The surface covered here combines helix, strands and loops, with hydrophobic side chains lying among charged ones. It belongs to a plasmid stabilization protein from the Bacteroidota/Chlorobiota group, possibly a single domain of it, and the binder is an antibody Fv. All structures and binding effects described are predicted by computation, not measured in a laboratory.

Target sequence: MKIQLTKTFIDRLNKLVDFIAEDKPTTARKFKVDILNRINKLNKMYYRNRKSIHFNDDNIRELIFKGFKIIYKVYLKEKKIVIFAILKYEENVS

Starting design: VH: QVQLQQSGAEVMKPGASVKISCKGTGYNFAIDSMEWVKQRPGHGLERIGEIEPFDGETNYNEKFRGKATFTADKSSKTAYMQLSSLTSEDSAVYYCARKNFELEALDYWGQGTSVTVSS VL: DVLMTQTPLSLPVSLGDQASISCRSSQSLYDEYLGTFLEWYLQKPGQSPKLLIYKVSNRFSGVPDRFSGSGSGTDFTLKISRVEAEDLGVYYCFQSTHKPYTFGGGTKLEIK

Computed backbone of the complex, before any changes:
Amino acid sequence: MKIQLTKTFIDRLNKLVDFIAEDKPTTARKFKVDILNRINKLNKMYYRNRKSIHFNDDNIRELIFKGFKIIYKVYLKEKKIVIFAILKYEENVS
Amino acid sequence: QVQLQQSGAEVMKPGASVKISCKGTGYNFAIDSMEWVKQRPGHGLERIGEIEPFDGETNYNEKFRGKATFTADKSSKTAYMQLSSLTSEDSAVYYCARKNFELEALDYWGQGTSVTVSS
Amino acid sequence: DVLMTQTPLSLPVSLGDQASISCRSSQSLYDEYLGTFLEWYLQKPGQSPKLLIYKVSNRFSGVPDRFSGSGSGTDFTLKISRVEAEDLGVYYCFQSTHKPYTFGGGTKLEIK
């Protein structure tokens, strides 16, 4: 499976990293690395994560990691995963 | 077939505000970003910014921050751009364009909305 | 801001000629995580722009194979191997690697 990161995902990730870095720059750099490393593991377990609540599409999945949700779409025919968003995971979001 | 249908031409006075709509059909409106592009008569294209409809996140070229405001309504599959405090420099054709998140390119464009600001 | 310089501004051709349009950026359009985001658009008279090429060299669906894009870093080229009447209009390059995303000034392709 090829993993494609989108500009939109990177923009959202960098905003989060910059916010954390205002107080904790070392933690922010580790966070970015950890997020990217976790995404690379989607190569094998891409349907184990829950269906996204934001879309009516079974191929759009949410990876919950370190208090964030990472939203991606699986293109099974093309053997590709497109990572297109990251946002804060709120336990009481309905 | 993807279609982007924009609202009609507007003739406005200086200092007024105008709101342009762009309805996107034939695709999942929530997924792809909607971009806005300005074209003044006899000039090239200038990107204003974008909105992501699924959560309303926006990104503006700083030149247009305070001038342009984007919103989107997923239920009506319509994106909006409001231009405030109009001047003659805002007279242009304004396009919406879908940024296909897989291609990361503006694969379908609306027909354009002409805004004319005259004293 | 990234300045995108297109040459020539006007390109008169005969039908069947090869055409070449240059686009140069004031800084590299390569991103180590994302790659290079350089696109080509055609705006025919009285019409909206249409996507031709994305990510430097990929033809959008339905674009004839006489169109090709190439380049890297700061230097990019759109080539048309045999110009047809339907190819007339203004060609724009567009970079979306660095914010704010910017268009080139345009190249008018016209029959002489």

Residues are numbered sequentially along each chain, not by an antibody scheme. Each step changes the parent, meaning the best design so far, and is compared with it.

Light-chain Y33, in CDR-L1, makes no steady contact with the target. What happens when Y33F removes its hydroxyl?

The variant scores about level with the parent, which stays. F33 packs against target L5, I10 and L36. These hydrophobic neighbors suit a phenyl ring, yet the new contacts bring no clear predicted gain.

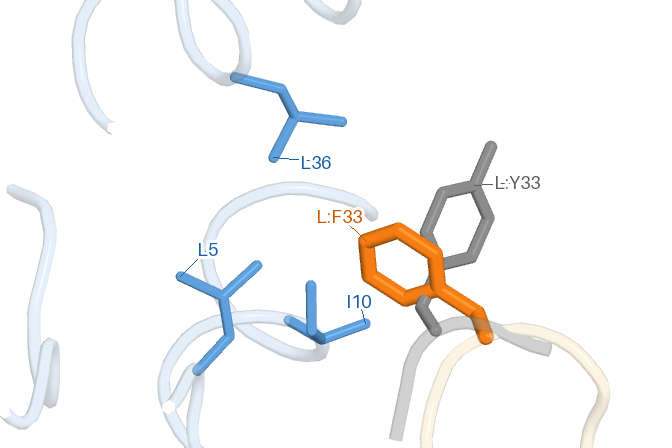
Light-chain Y33F beside target L5, I10 and L36, with the old side chain gray, the new one orange and target residues blue. The close-ups each come from a single predicted structure, whose polar contacts are dashed; some don't hold up in repeat predictions, and the text doesn't count them.

Heavy-chain N28, in CDR-H1, grazes target F55. Heavy-chain E102, in CDR-H3, hydrogen-bonds through its backbone to target Q4, packs on Y75 and K80, and forms a salt bridge with K80. Light-chain S96, in CDR-L3, hydrogen-bonds to target K7. How does heavy-chain N28L/E102S with light-chain S96R fare?

The combination is expected to reduce affinity greatly and is dropped. L28 rests on target D57, S102 keeps the Q4 bond but only hydrogen-bonds to K80, and R96 hardly reaches K7. Losing a salt bridge and placing a positive charge near lysine could both hurt, but their effects cannot be separated here.

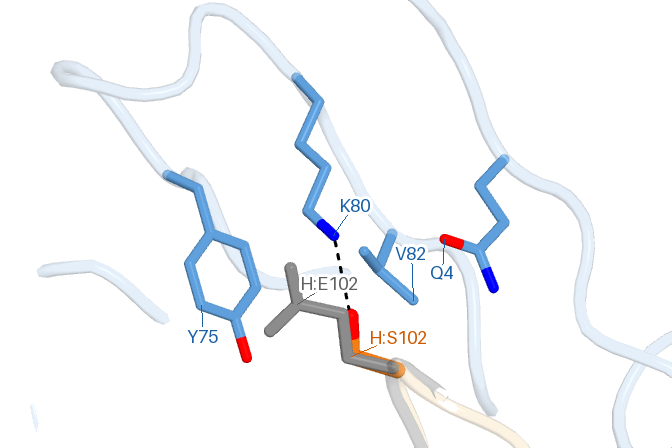
Heavy-chain E102S with target Q4, Y75, K80 and V82.

Heavy-chain E57, in CDR-H2, lies against target R12 and forms a salt bridge with K15, while light-chain F37, in CDR-L1, packs on target K7. What follows from heavy-chain E57L/E102D with light-chain F37L, which also shortens the partner of target K80?

By the model, this variant is far less likely to bind, and the parent stays. No reliable pose emerges, so there are no new contacts to read. Removing one acid and shortening another may weaken the pairing with the target's lysines, though the light-chain change could also contribute.

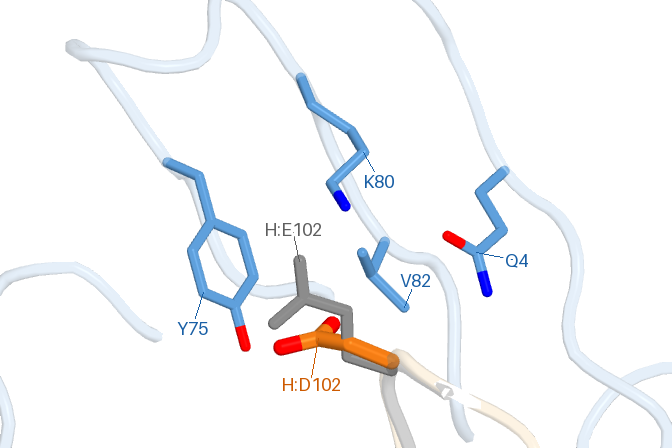
Heavy-chain E102D, laid onto the parent's pose, with target Q4, Y75, K80 and V82.

Heavy-chain E102 meets target Q4 with its backbone, and Y75 and K80 with its side chain. What does E102G do on its own?

It scores below the parent and is set aside. The backbone bond to Q4 survives, but the packing and salt bridge disappear, and heavy-chain E52 loses its packing on target T8. The glutamate side chain therefore seems useful, although glycine may also loosen the loop.

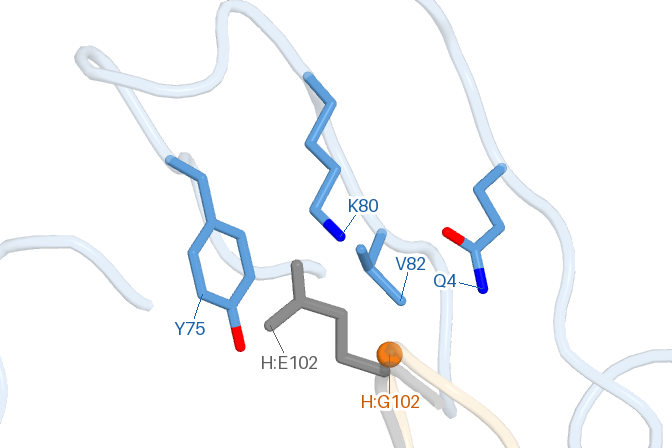
Heavy-chain E102G with target Q4, Y75, K80 and V82.

What if heavy-chain E102S, at the salt bridge to target K80, is paired with light-chain F37R, at the ring that packs on target K7?

The pair is computed to be strongly unfavorable and is discarded. The model cannot place the binder with confidence. Both changes make it more positive opposite target lysines, a plausible but unconfirmed cause.

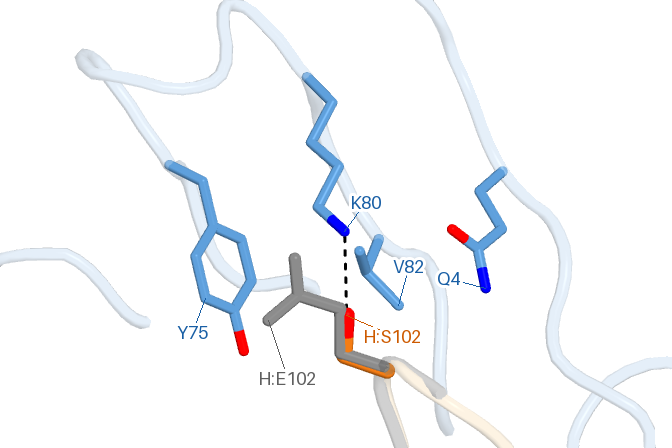
Heavy-chain E102S with target Q4, Y75, K80 and V82.

Light-chain F37 still lies against target K7. How does the model respond to F37Y?

Predicted affinity is essentially unchanged, so the parent is retained. Y37 packs on K7 as phenylalanine does, suggesting that the hydroxyl is tolerated but adds little.

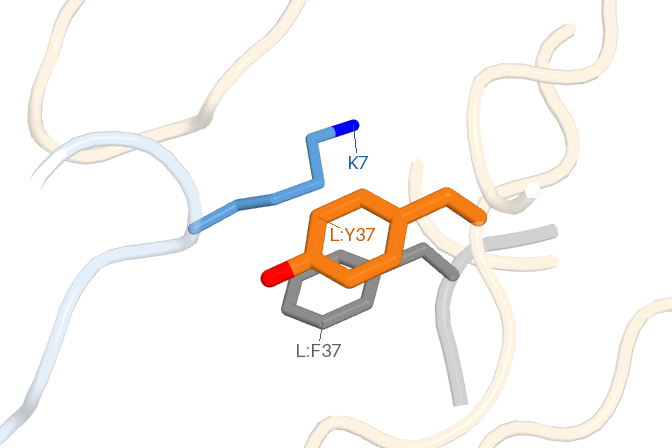
Light-chain F37Y beside target K7.

Heavy-chain D32, in CDR-H1, has no lasting target contact. What comes of heavy-chain D32S together with light-chain F37Q, which puts an amide in place of the ring on target K7?

This design scores far below the parent and is not kept. Its pose is too uncertain to explain the loss. D32 might support its loop, or glutamine might fit poorly at position 37.

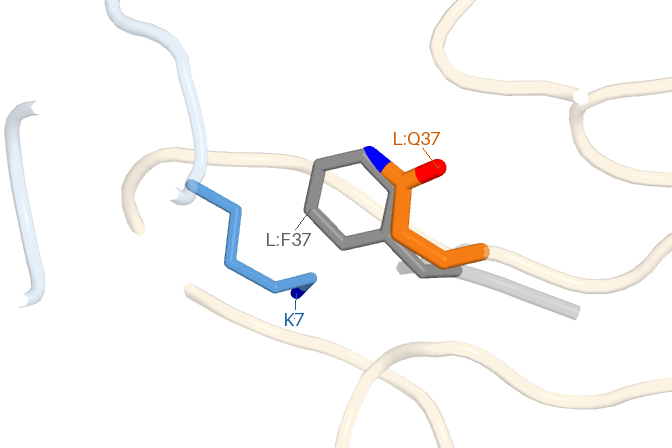
Light-chain F37Q beside target K7.

Heavy-chain F101, in CDR-H3, packs on target strand residues K73, V82 and F84. What is the effect of heavy-chain F101I with light-chain F37V, which also replaces the ring on target K7?

Together they are expected to enhance affinity, and the variant becomes the parent. I101 keeps V82 and F84 but leaves K73, while V37 has no steady target contact. Elsewhere, heavy-chain E52 gains a hydrogen bond to target T8, the backbone of light-chain T97 gains one to K7, and heavy-chain K99 no longer sits close to K7's like charge. Smaller side chains may let the loops settle better, though this step cannot credit either change alone.

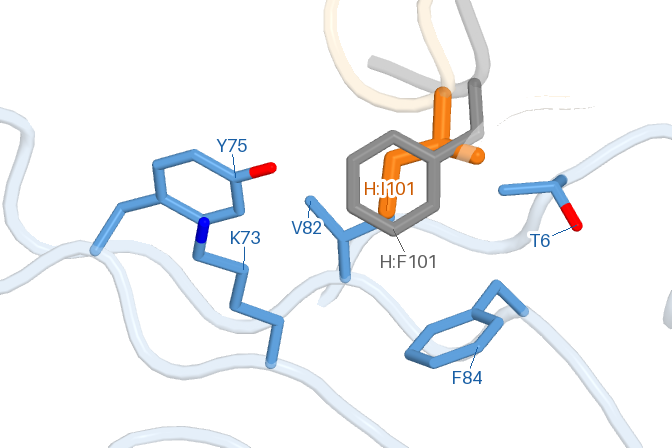
Heavy-chain F101I with target T6, K73, Y75, V82 and F84.

Heavy-chain E104, in CDR-H3, now packs on target T6 and hydrogen-bonds to the backbone of K7. What happens when E104D shortens it by one carbon?

The change is computed to be favorable and is carried forward. D104 keeps both interactions and adds packing and a backbone hydrogen bond with K7, although heavy-chain E52 loses its bond to target T8. The shorter acid probably fits more snugly at the start of this target helix.

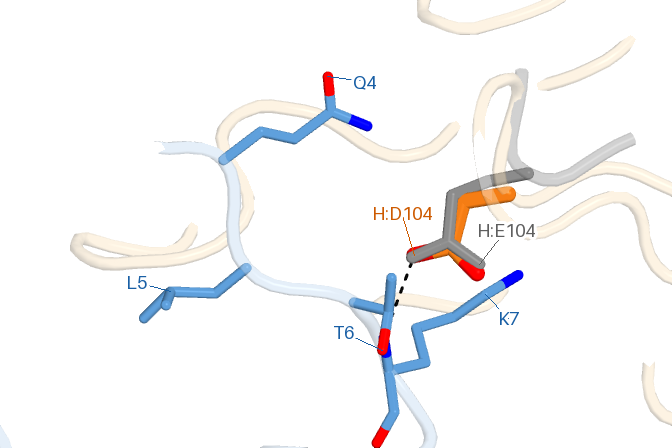
Heavy-chain E104D with target Q4, L5, T6 and K7.

In this parent, light-chain E39 of CDR-L1 forms a salt bridge with target K7. How does E39S compare?

It is much less likely to bind, by the model, and the parent stands. S39 makes no steady target contact, and new hydrogen bonds elsewhere, including one from light-chain K55 to target Q4, do not compensate. Since this is a single change, it suggests that K7 needs a negative partner here.

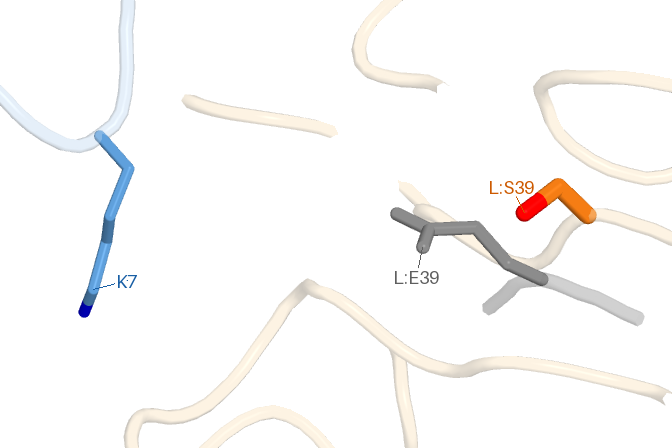
Light-chain E39S beside target K7.

In CDR-H1, heavy-chain A30 packs on target F55, and I31 on F55 and I60. In CDR-L1, light-chain L34 touches target T6, K7 and I10. What results from heavy-chain A30P/I31L with light-chain L34V?

The variant scores above the parent and replaces it. P30 stays on F55, L31 packs on F55 and F84, and V34 meets L5 and K7. Proline may stiffen the loop while leucine bridges the target's aromatic rings, but the gain belongs to the group of changes.

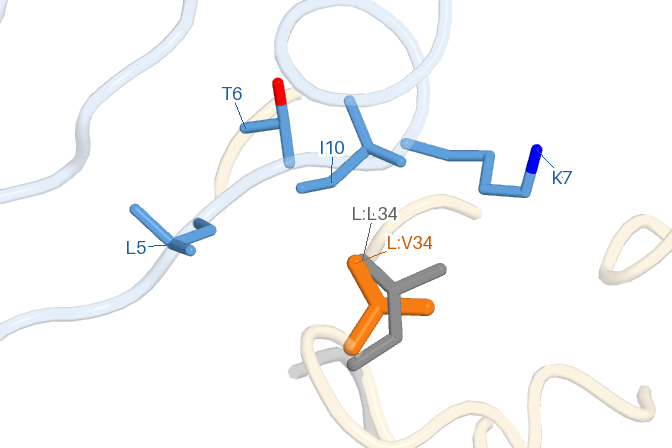
Light-chain L34V with target L5, T6, K7 and I10.

Light-chain S96 now only brushes target K7. What does a negative charge do here, through S96E?

The change is computed to be roughly neutral and is not adopted. E96 also barely reaches K7 and forms no salt bridge. An opposite charge apparently needs suitable geometry to help.

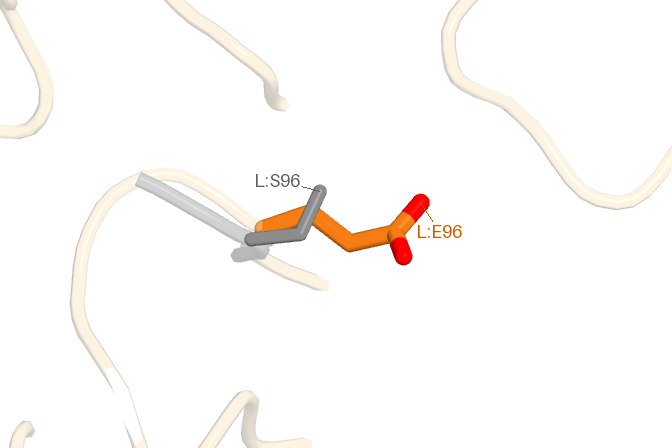
Light-chain S96E, with no target residue close enough to be drawn.

Heavy-chain D104 packs on target T6 and K7 and bonds to the K7 backbone, while light-chain Y101, in CDR-L3, hydrogen-bonds to target D11. How does heavy-chain D104S with light-chain Y101F turn out?

A large reduction in affinity is expected, so the parent remains. The pose shifts, leaving S104 grazing target T26 and light-chain F101 on target P25, while heavy-chain F54 loses its packing on target R12 and A85. The original polar contacts may hold the binder in register, though neither is tested separately.

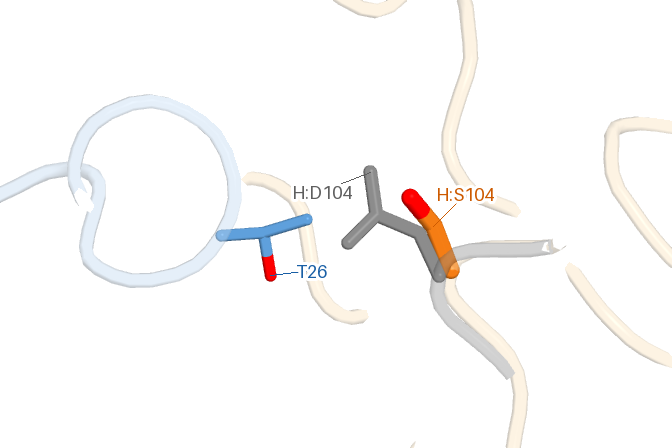
Heavy-chain D104S near target T26, with the parent laid onto the new pose.

Heavy-chain K99, at the base of CDR-H3, makes only glancing contact with target K7. What is predicted for K99Y?

The variant scores below the parent and is left behind. Y99 packs on target K7 and T8, but heavy-chain D104 loses its packing on T6 and K7. The ring may crowd out a more useful neighbor, outweighing any benefit of removing a positive charge.

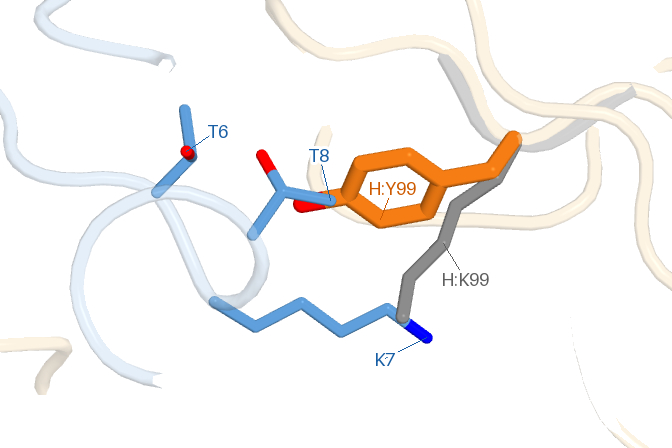
Heavy-chain K99Y with target T6, K7 and T8.

Heavy-chain I101 rests on target V82 and F84. What happens when I101F restores the starting residue in this parent?

The reversal is computed to be unfavorable, and isoleucine stays. F101 touches the same residues, but heavy-chain E102 loses its packing on target K80, and light-chain V34 trades target L5 for I10. The ring may disturb the surrounding fit, which supports a role for F101I in the earlier gain.

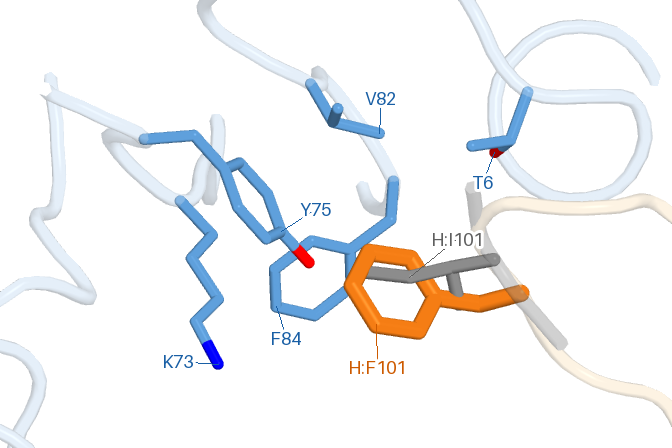
Heavy-chain I101F with target T6, K73, Y75, V82 and F84.

Heavy-chain L31 packs on target F55 and F84. How does the larger side chain of L31F do among these rings?

By the model, it is less likely to bind than the parent, which is kept. F31 additionally reaches target I60 and K73, but heavy-chain I101 loses target V82 and heavy-chain F54 loses target L87. Its extra contacts seem to come at the expense of its neighbors' packing.

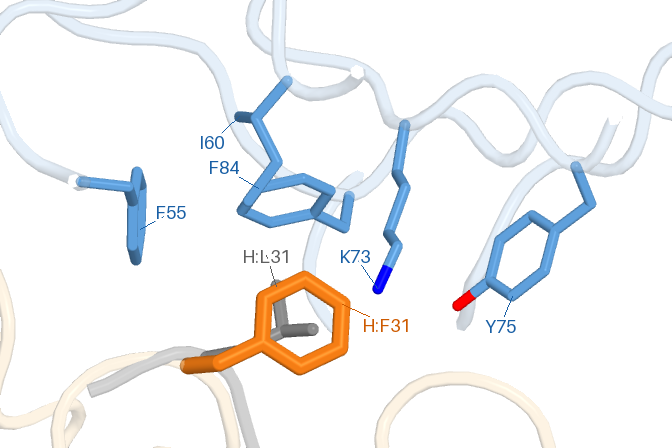
Heavy-chain L31F with target F55, I60, K73, Y75 and F84.

The best design overall carries heavy-chain A30P/I31L/F101I/E104D and light-chain L34V/F37V. It scores far above the starting design, and its predicted interface is confident.

Final design: VH: QVQLQQSGAEVMKPGASVKISCKGTGYNFPLDSMEWVKQRPGHGLERIGEIEPFDGETNYNEKFRGKATFTADKSSKTAYMQLSSLTSEDSAVYYCARKNIELDALDYWGQGTSVTVSS VL: DVLMTQTPLSLPVSLGDQASISCRSSQSLYDEYVGTVLEWYLQKPGQSPKLLIYKVSNRFSGVPDRFSGSGSGTDFTLKISRVEAEDLGVYYCFQSTHKPYTFGGGTKLEIK

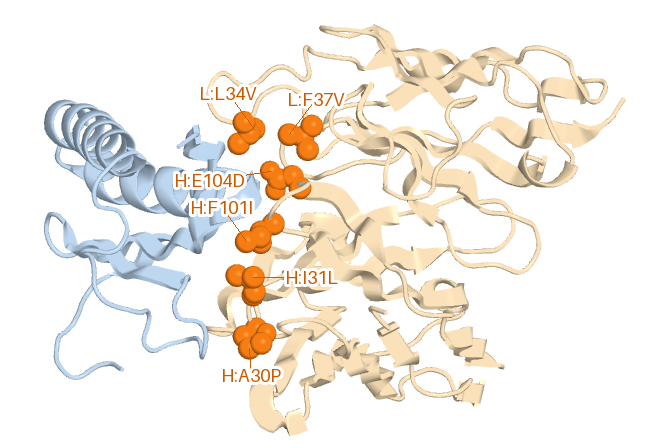
The whole final complex, with the target pale blue, the binder pale orange and side chains that differ from the start as orange spheres.

For this target, the predictions favor well-placed acids and hydrogen bonds along the polar surface. Heavy-chain E102 pairs with target K80, heavy-chain D104 fits against T6 and K7, and light-chain E39 supplies a negative partner for K7. Heavy-chain E52, D55 and E57 meet target R12 and K15, and light-chain K99 and Y101 meet D11, though none of these is tested alone.

On the hydrophobic patch around target F55, V82 and F84, the predictions favor medium aliphatic side chains, leucine at heavy-chain 31 and isoleucine at heavy-chain 101, beside the broadly packed heavy-chain F54. Light-chain 33 accepts tyrosine or phenylalanine near target L5, I10 and L36. The model argues against stripping the acids that face target K7 and K80, and against rings at heavy-chain 31, 99 or 101, where added bulk appears to cost neighboring contacts.